# A nanobody against a 4-oxalocrotonate tautomerase domain protein

The target was a 4-oxalocrotonate tautomerase domain-containing protein from Actinomycetes: MPHVTVHLCEDLLDDDSSRAIIHHLTEAVAGVAGGWARPLVVVELFGVPRAHWGLGGTPAVEHVANVTLAVRDRAFDDSVIPDAAARFIAAITDGMLAALGEGIRKNLNVLTLGVPSGRSGVGGEVATWDSTTPSPVP

The starting nanobody was: EVQLVESGGGLVQPGGSLTLSCAASGFTLSDYINAWYRQAPGKKRELVAFITHDGYKNYMDSVKGRFTISRDNAKNSVYLQMNSLRAEDTAVYYCAALSFDDDPGSWGQGTLVTVSS

A model of the two together, with the target as the first chain:
Amino acid sequence: MPHVTVHLCEDLLDDDSSRAIIHHLTEAVAGVAGGWARPLVVVELFGVPRAHWGLGGTPAVEHVANVTLAVRDRAFDDSVIPDAAARFIAAITDGMLAALGEGIRKNLNVLTLGVPSGRSGVGGEVATWDSTTPSPVP
Amino acid sequence: EVQLVESGGGLVQPGGSLTLSCAASGFTLSDYINAWYRQAPGKKRELVAFITHDGYKNYMDSVKGRFTISRDNAKNSVYLQMNSLRAEDTAVYYCAALSFDDDPGSWGQGTLVTVSS
Repeated sequence: MPHVTVHLCEDLLDDDSSRAIIHHLTEAVAGVAGGWARPLVVVELFGVPRAHWGLGGTPAVEHVANVTLAVRDRAFDDSVIPDAAARFIAAITDGMLAALGEGIRKNLNVLTLGVPSGRSGVGGEVATWDSTTPSPVP
Repeated sequence: EVQLVESGGGLVQPGGSLTLSCAASGFTLSDYINAWYRQAPGKKRELVAFITHDGYKNYMDSVKGRFTISRDNAKNSVYLQMNSLRAEDTAVYYCAALSFDDDPGSWGQGTLVTVSS
């Protein structure tokens, strides 16, 4: 399950921008990963007051946004998706600019995290994966 | 109701050619990475080739230059063109649809390829 976490200055968030960010980031991830991902992309938005956004030891004076994508680490295997990290960063950047405008470009940070097999879980069950053994038909 | 059905296998002499087909139902094949695997008796299933949702292709070293993977989105099907077949290519061939979050998770019966004089 691709998980997208956005922290941004809270004054950038309203009903319209939140819907736009969710939509454009969902499409950005699905465009790189494949259509299978679209219904599974989780986007969480966190507004941060500027006084709570430290930069170099002082509160930020410009609009800032950070986006973190967490996916299973095989997504970053170049033999599976060539240049996946670069493609995710570009697509996510374009999605955020489509939602918020060009003005945040220089203050928009994107991180991509690959989660190893055995390092995530749902409902207390550890998730593992192996590209060579899909489950048989029941 | 997710189903992958392989076909096109048979008996062929060394140096011969075969085209394998895989038809998908219950889901859109091009939303996933589409892969061919093979399994010889007593051996582990191994990845032979794959094609990504956006058309990037990759092959195991021993089949590069001899095998070509392709996809026809209108027919919801993926193909493996196998040329210059060798005895070592003898196996049951399976197709699969893969993602890096979950495999959609069906194996069919496969299609047997036998390369023998």

The site on the target comprised a stretch from G31 to W36, a loop around V80, the arginines R72, R74 and R87, the N-terminal M1 and a proline-rich tail. Numbering is sequential along each chain and follows no antibody scheme. All structures and binding outcomes here were predicted, not measured.

## Step 1: F100I

With F100I in CDR3, predicted affinity declined. The phenyl ring had nestled among target A33, W36, V71, R74, A75 and I81. The isoleucine variant could not be placed reliably, perhaps because it filled less of that space. The starting design remained the baseline.

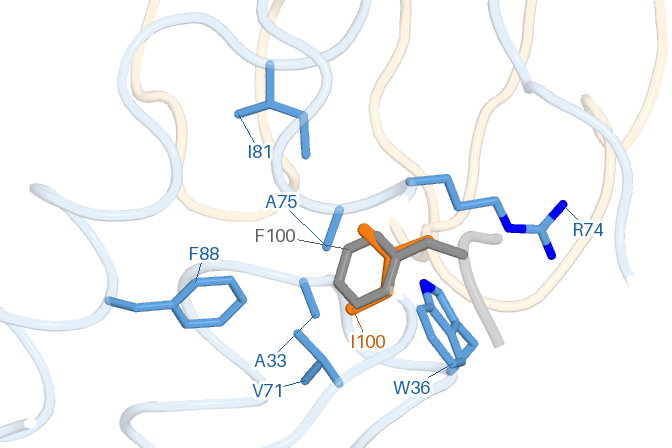
F100I near target W36, R74 and I81, with the old side chain gray, the new one orange and target residues blue. Here and below, any dashes link polar atoms that lie close in one sampled model; some don't hold up in repeat predictions, and the text doesn't count them.

## Step 2: T28I and T52N

The variant with T28I in CDR1 and T52N in CDR2 looked like a far better binder than the baseline in the prediction. Position 28 made no consistent contact either way. T52 had only grazed target V80, whereas the longer asparagine hydrogen-bonded to its backbone. Target R74 also gained a backbone hydrogen bond from binder D102 and a salt bridge with binder D103. The contacts pointed to N52, though this step did not separate the swaps. Both were carried forward.

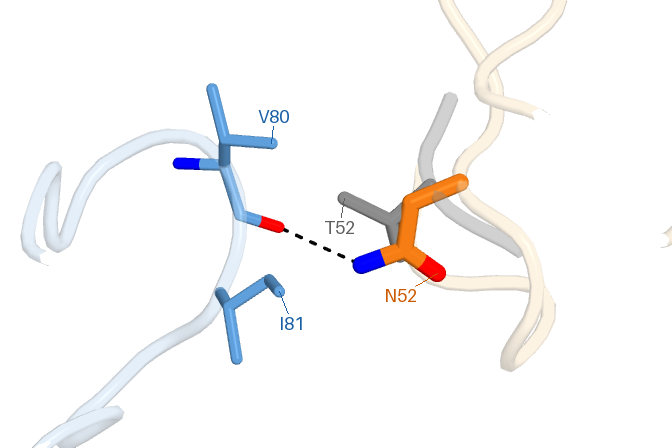
T52N beside target V80 and I81.

## Step 3: Y32L and L98D

Together, Y32L in CDR1 and L98D in CDR3 were predicted to be very detrimental to binding. Y32 had leaned on target W36 and L98 on target P134, and no convincing complex formed without them. Either losing an aromatic partner for tryptophan or putting charge against proline could have been responsible.

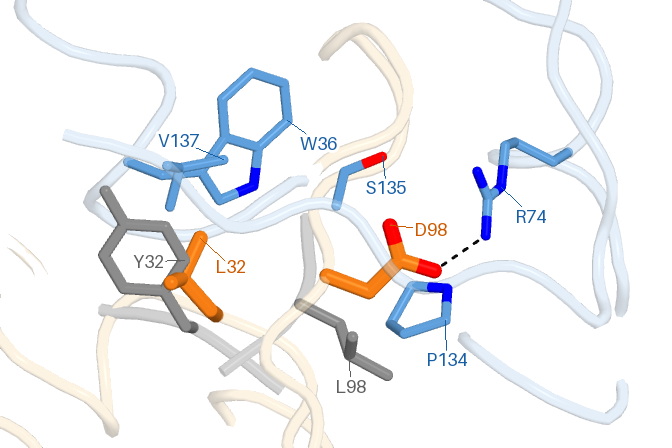
Y32L and L98D with target W36, R74 and P134.

## Step 4: N58H

For N58H in CDR2, computed affinity fell sharply. Both side chains merely brushed target S79, so the local contact explained little. Elsewhere, binder S99 gained a backbone hydrogen bond to target S135, but binder I33 left target V80, and CDR3 lost backbone bonds to target R72 and R74.

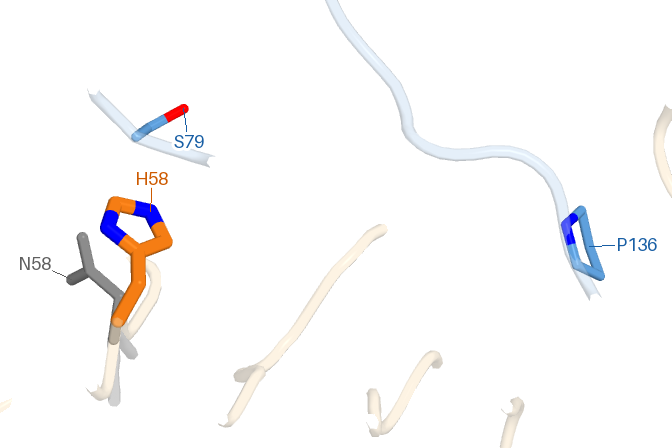
N58H near target S79 and P136.

## Step 5: F50Y

The CDR2 swap F50Y was modelled as a much worse binder than the baseline. F50 had rested against target S79 and V80. Tyrosine met target P82 instead, and binder I33 lost touch with V80. The added hydroxyl may have been hard to accommodate in the original arrangement.

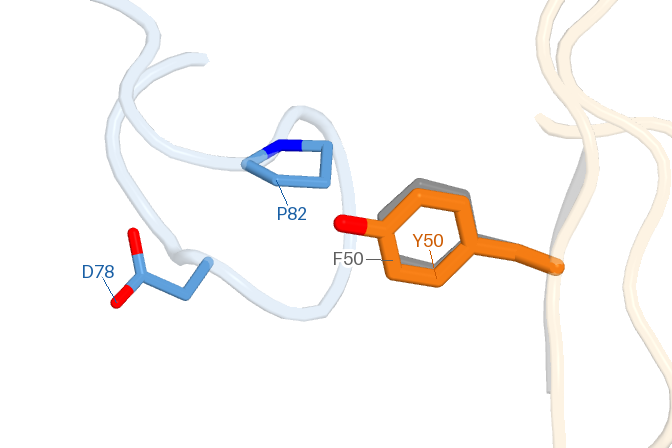
F50Y with target D78 and P82, the old binder laid onto the new pose.

## Step 6: I33E

In CDR1, I33E was predicted to harm binding severely. Isoleucine had made a hydrophobic contact with target V80, and the variant found no dependable placement. Burying a carboxylate against valine was probably too costly.

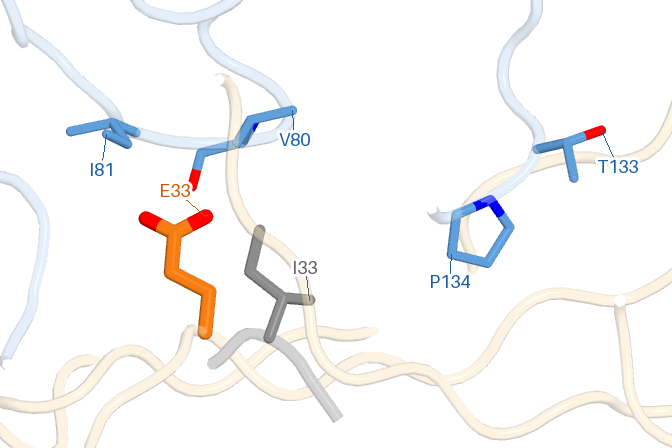
I33E among target V80, I81, T133 and P134.

## Step 7: I33Q and F100Y

With I33Q and F100Y, expected affinity dropped steeply. The swaps brought an amide to the contact with target V80 and a hydroxyl to the pocket by target W36 and I81, and the binding mode became uncertain. Both largely nonpolar spots may have resisted polar groups, but the blame could not be divided.

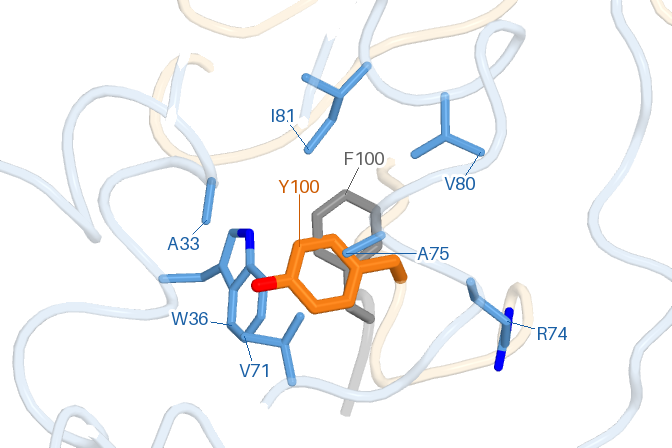
F100Y among target A33, W36, R74 and I81.

## Step 8: H53F and D101Y

Pairing H53F in CDR2 with D101Y in CDR3 gave a far worse predicted binder than the baseline. H53 had hydrogen-bonded to the backbone of target V32, and D101 to that of target M1. No trustworthy pose emerged. Phenylalanine cannot make histidine's bond and tyrosine is much bulkier than aspartate, so either swap was suspect.

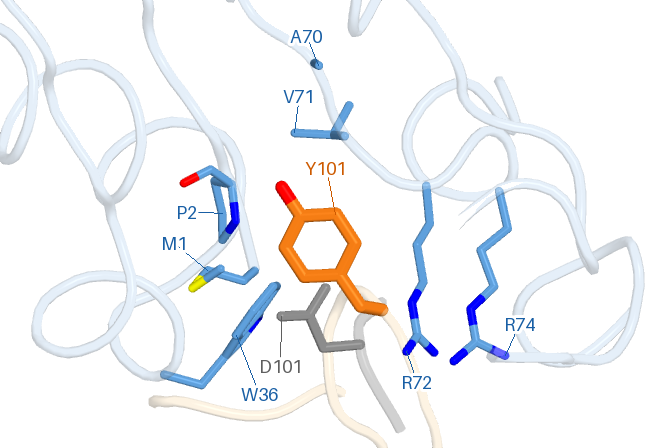
D101Y near target M1, W36 and R72, the variant laid onto the earlier design's pose.

## Step 9: D101L

On its own, D101L was predicted to be detrimental to binding. Aspartate had engaged target M1, W36 and R72, whereas leucine lay against target V80 in a shifted pose. Binder F100 and D102 also lost their backbone bonds to target R74, suggesting that aspartate's polar contacts helped hold CDR3 in register.

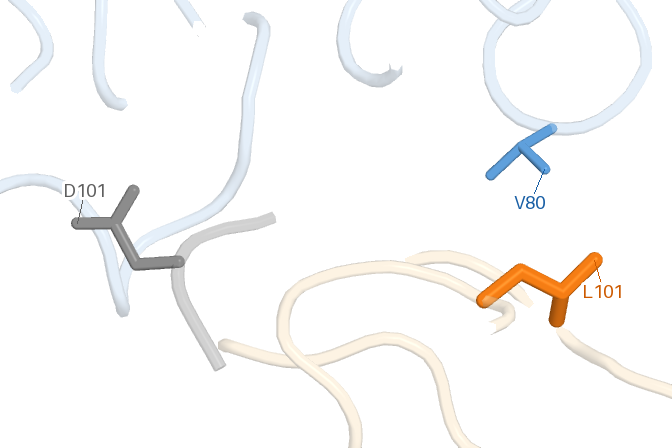
D101L with target V80, the old binder laid onto the new pose.

## Step 10: F100I

When F100I was tried again, now alongside I28 and N52, predicted affinity improved. Isoleucine kept the contacts with target W36 and A75 and the backbone bond to R74, while giving up A33 and I81. Binder F50 picked up target P134, and binder D102 lost its bond to R74.

These contacts did not obviously explain the gain, but the contrast with step 1 suggested that a smaller side chain could serve once CDR2 was better anchored. I100 joined the baseline.

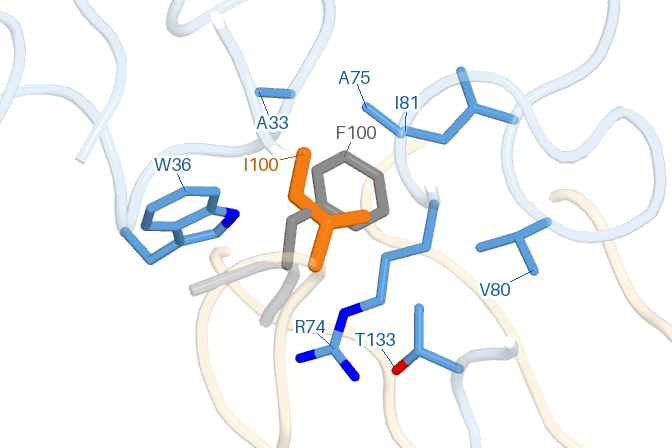
F100I among target W36, R74, A75 and I81.

## Step 11: N52T

The reversion N52T looked like a far worse binder than the baseline in the model. It removed the amide that bonded to the backbone of target V80, and the complex could no longer be modelled with confidence. Since I28 was still present, this isolated the value of N52, at least alongside I100.

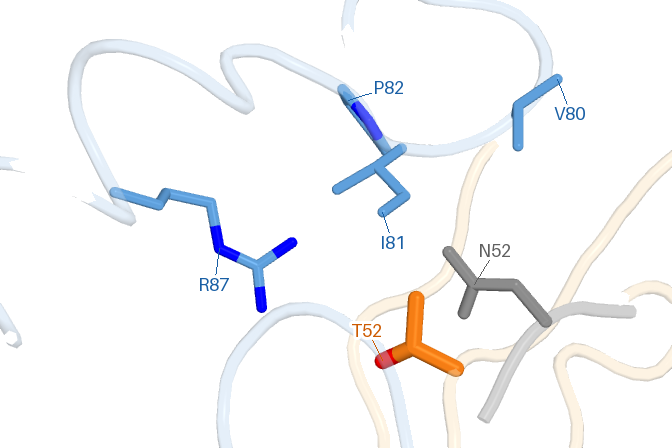
N52T near target V80, I81, P82 and R87.

## Step 12: D54E and S99T

Applied together, D54E in CDR2 and S99T in CDR3 were predicted to weaken binding. Position 54 kept its salt bridge to target R87, and position 99 still touched target W36. Binder I100 gained target A33, but binder I33 and L47 lost contacts with the target's tail, and binder D101 lost its salt bridge to target R72. Extra bulk at either position may have nudged the wider interface.

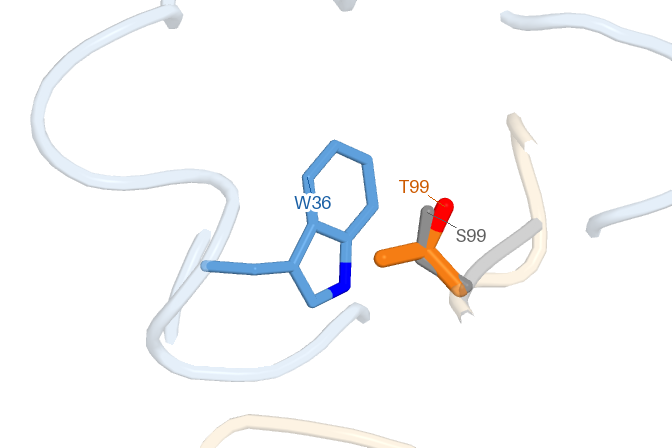
S99T beside target W36.

## Step 13: D54G

For D54G, computed affinity declined greatly. Glycine removed the carboxylate that paired with target R87, and the nanobody had no well-defined placement. The lost salt bridge was the likely cause, though a looser CDR2 could have contributed.

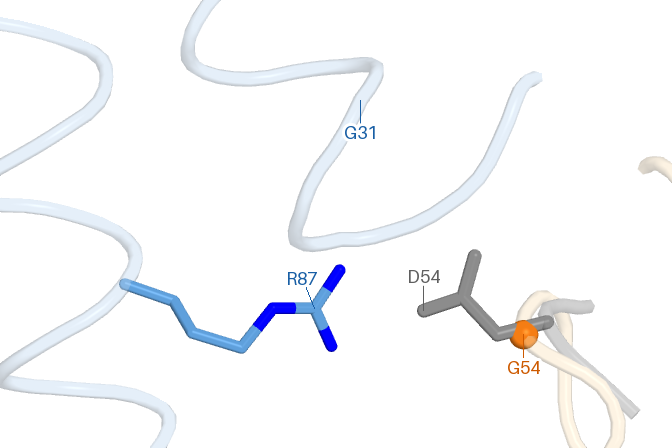
D54G with target G31 and R87, the variant laid onto the earlier design's pose.

## Step 14: D103K

The CDR3 swap D103K made a much worse predicted binder than the baseline. Aspartate had paired with target R74 while sitting near the like charge of target D130. Lysine found no lasting partner, and despite gains elsewhere, hydrogen bonds to target M1 and S79 disappeared. Attraction to R74 apparently mattered more than repulsion from D130.

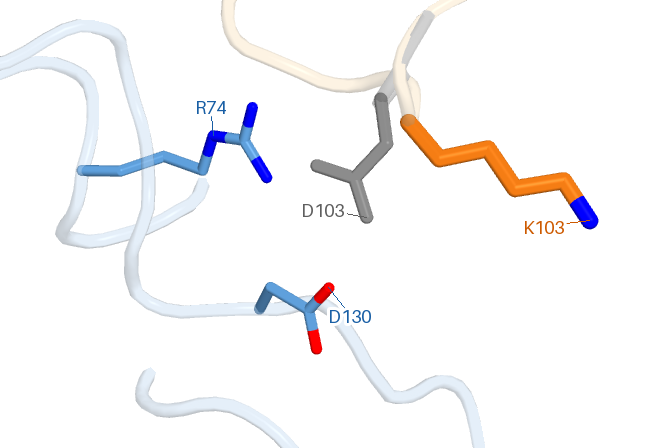
D103K with target R74 and D130.

## Step 15: H53Y and I100E

Combining H53Y with I100E was predicted to be highly damaging to binding. H53 had fitted against target A33, G34 and I81 while bonding to V32, and I100 had touched target W36 and A75. No credible complex resulted. Crowding by the larger ring or charge in the nonpolar pocket could each account for that.

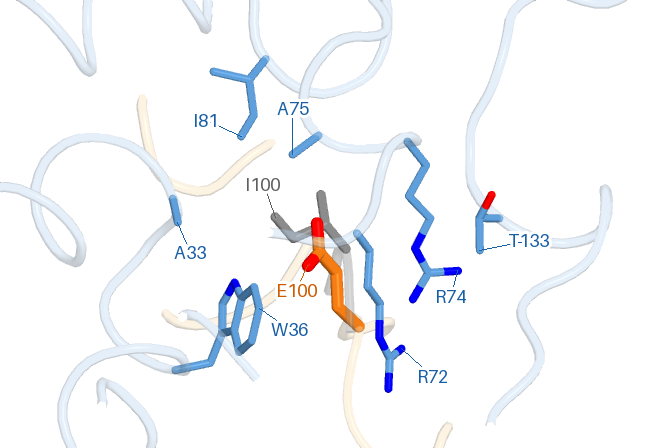
I100E among target W36, R72, R74 and A75.

## Step 16: F50V

With F50V, modelled affinity fell a long way. The ring had spanned target V80 and P134, whereas valine scarcely reached target S79. A few contacts formed elsewhere, but binder I33 and L47 lost their hold on the tail prolines. Valine seemed too short to bridge the target's loop and tail.

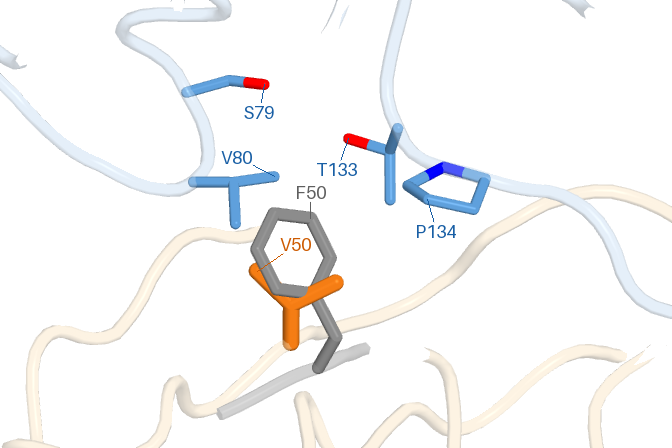
F50V near target S79, V80 and P134.

## The resulting design

The best design carried T28I, T52N and F100I: EVQLVESGGGLVQPGGSLTLSCAASGFILSDYINAWYRQAPGKKRELVAFINHDGYKNYMDSVKGRFTISRDNAKNSVYLQMNSLRAEDTAVYYCAALSIDDDPGSWGQGTLVTVSS

It was predicted to bind far better than the start, with moderate confidence in the modelled interface.

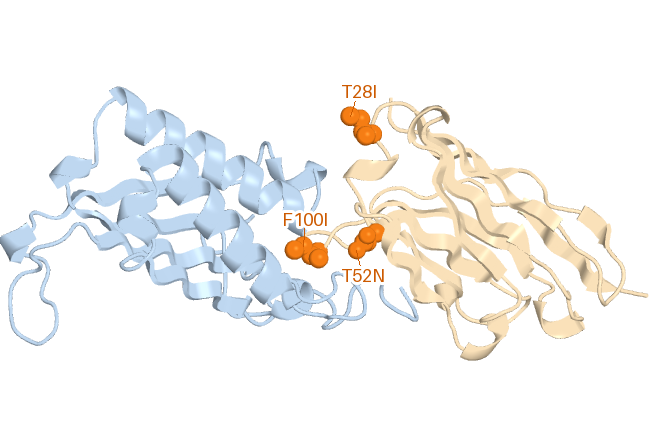
The whole final complex, with the target pale blue, the binder pale orange and side chains that differ from the start as orange spheres.

## What this target wants

The predictions favored a closely fitted CDR2. Binder N52 bonded to the backbone of target V80, and binder D54 answered target R87. Position 50 preferred phenylalanine to both tyrosine and valine, and position 58 preferred asparagine to histidine. Binder H53 also bonded to target backbone, though it was only changed in paired swaps.

In CDR3, they favored a hydrophobic residue at 100 against target W36 and A75, with isoleucine beating phenylalanine only in the background containing N52. Aspartates at 101 and 103 complemented target R72 and R74. Around this core, binder D31 and Y32 met target W36, hydrophobic binder I33 covered target V80 and P134, and framework Y37, L47 and W107 lined the target's tail.

The predictions argued against putting charge on the nonpolar contacts, removing the acids that faced the arginines, or assuming that a conservative swap would be harmless.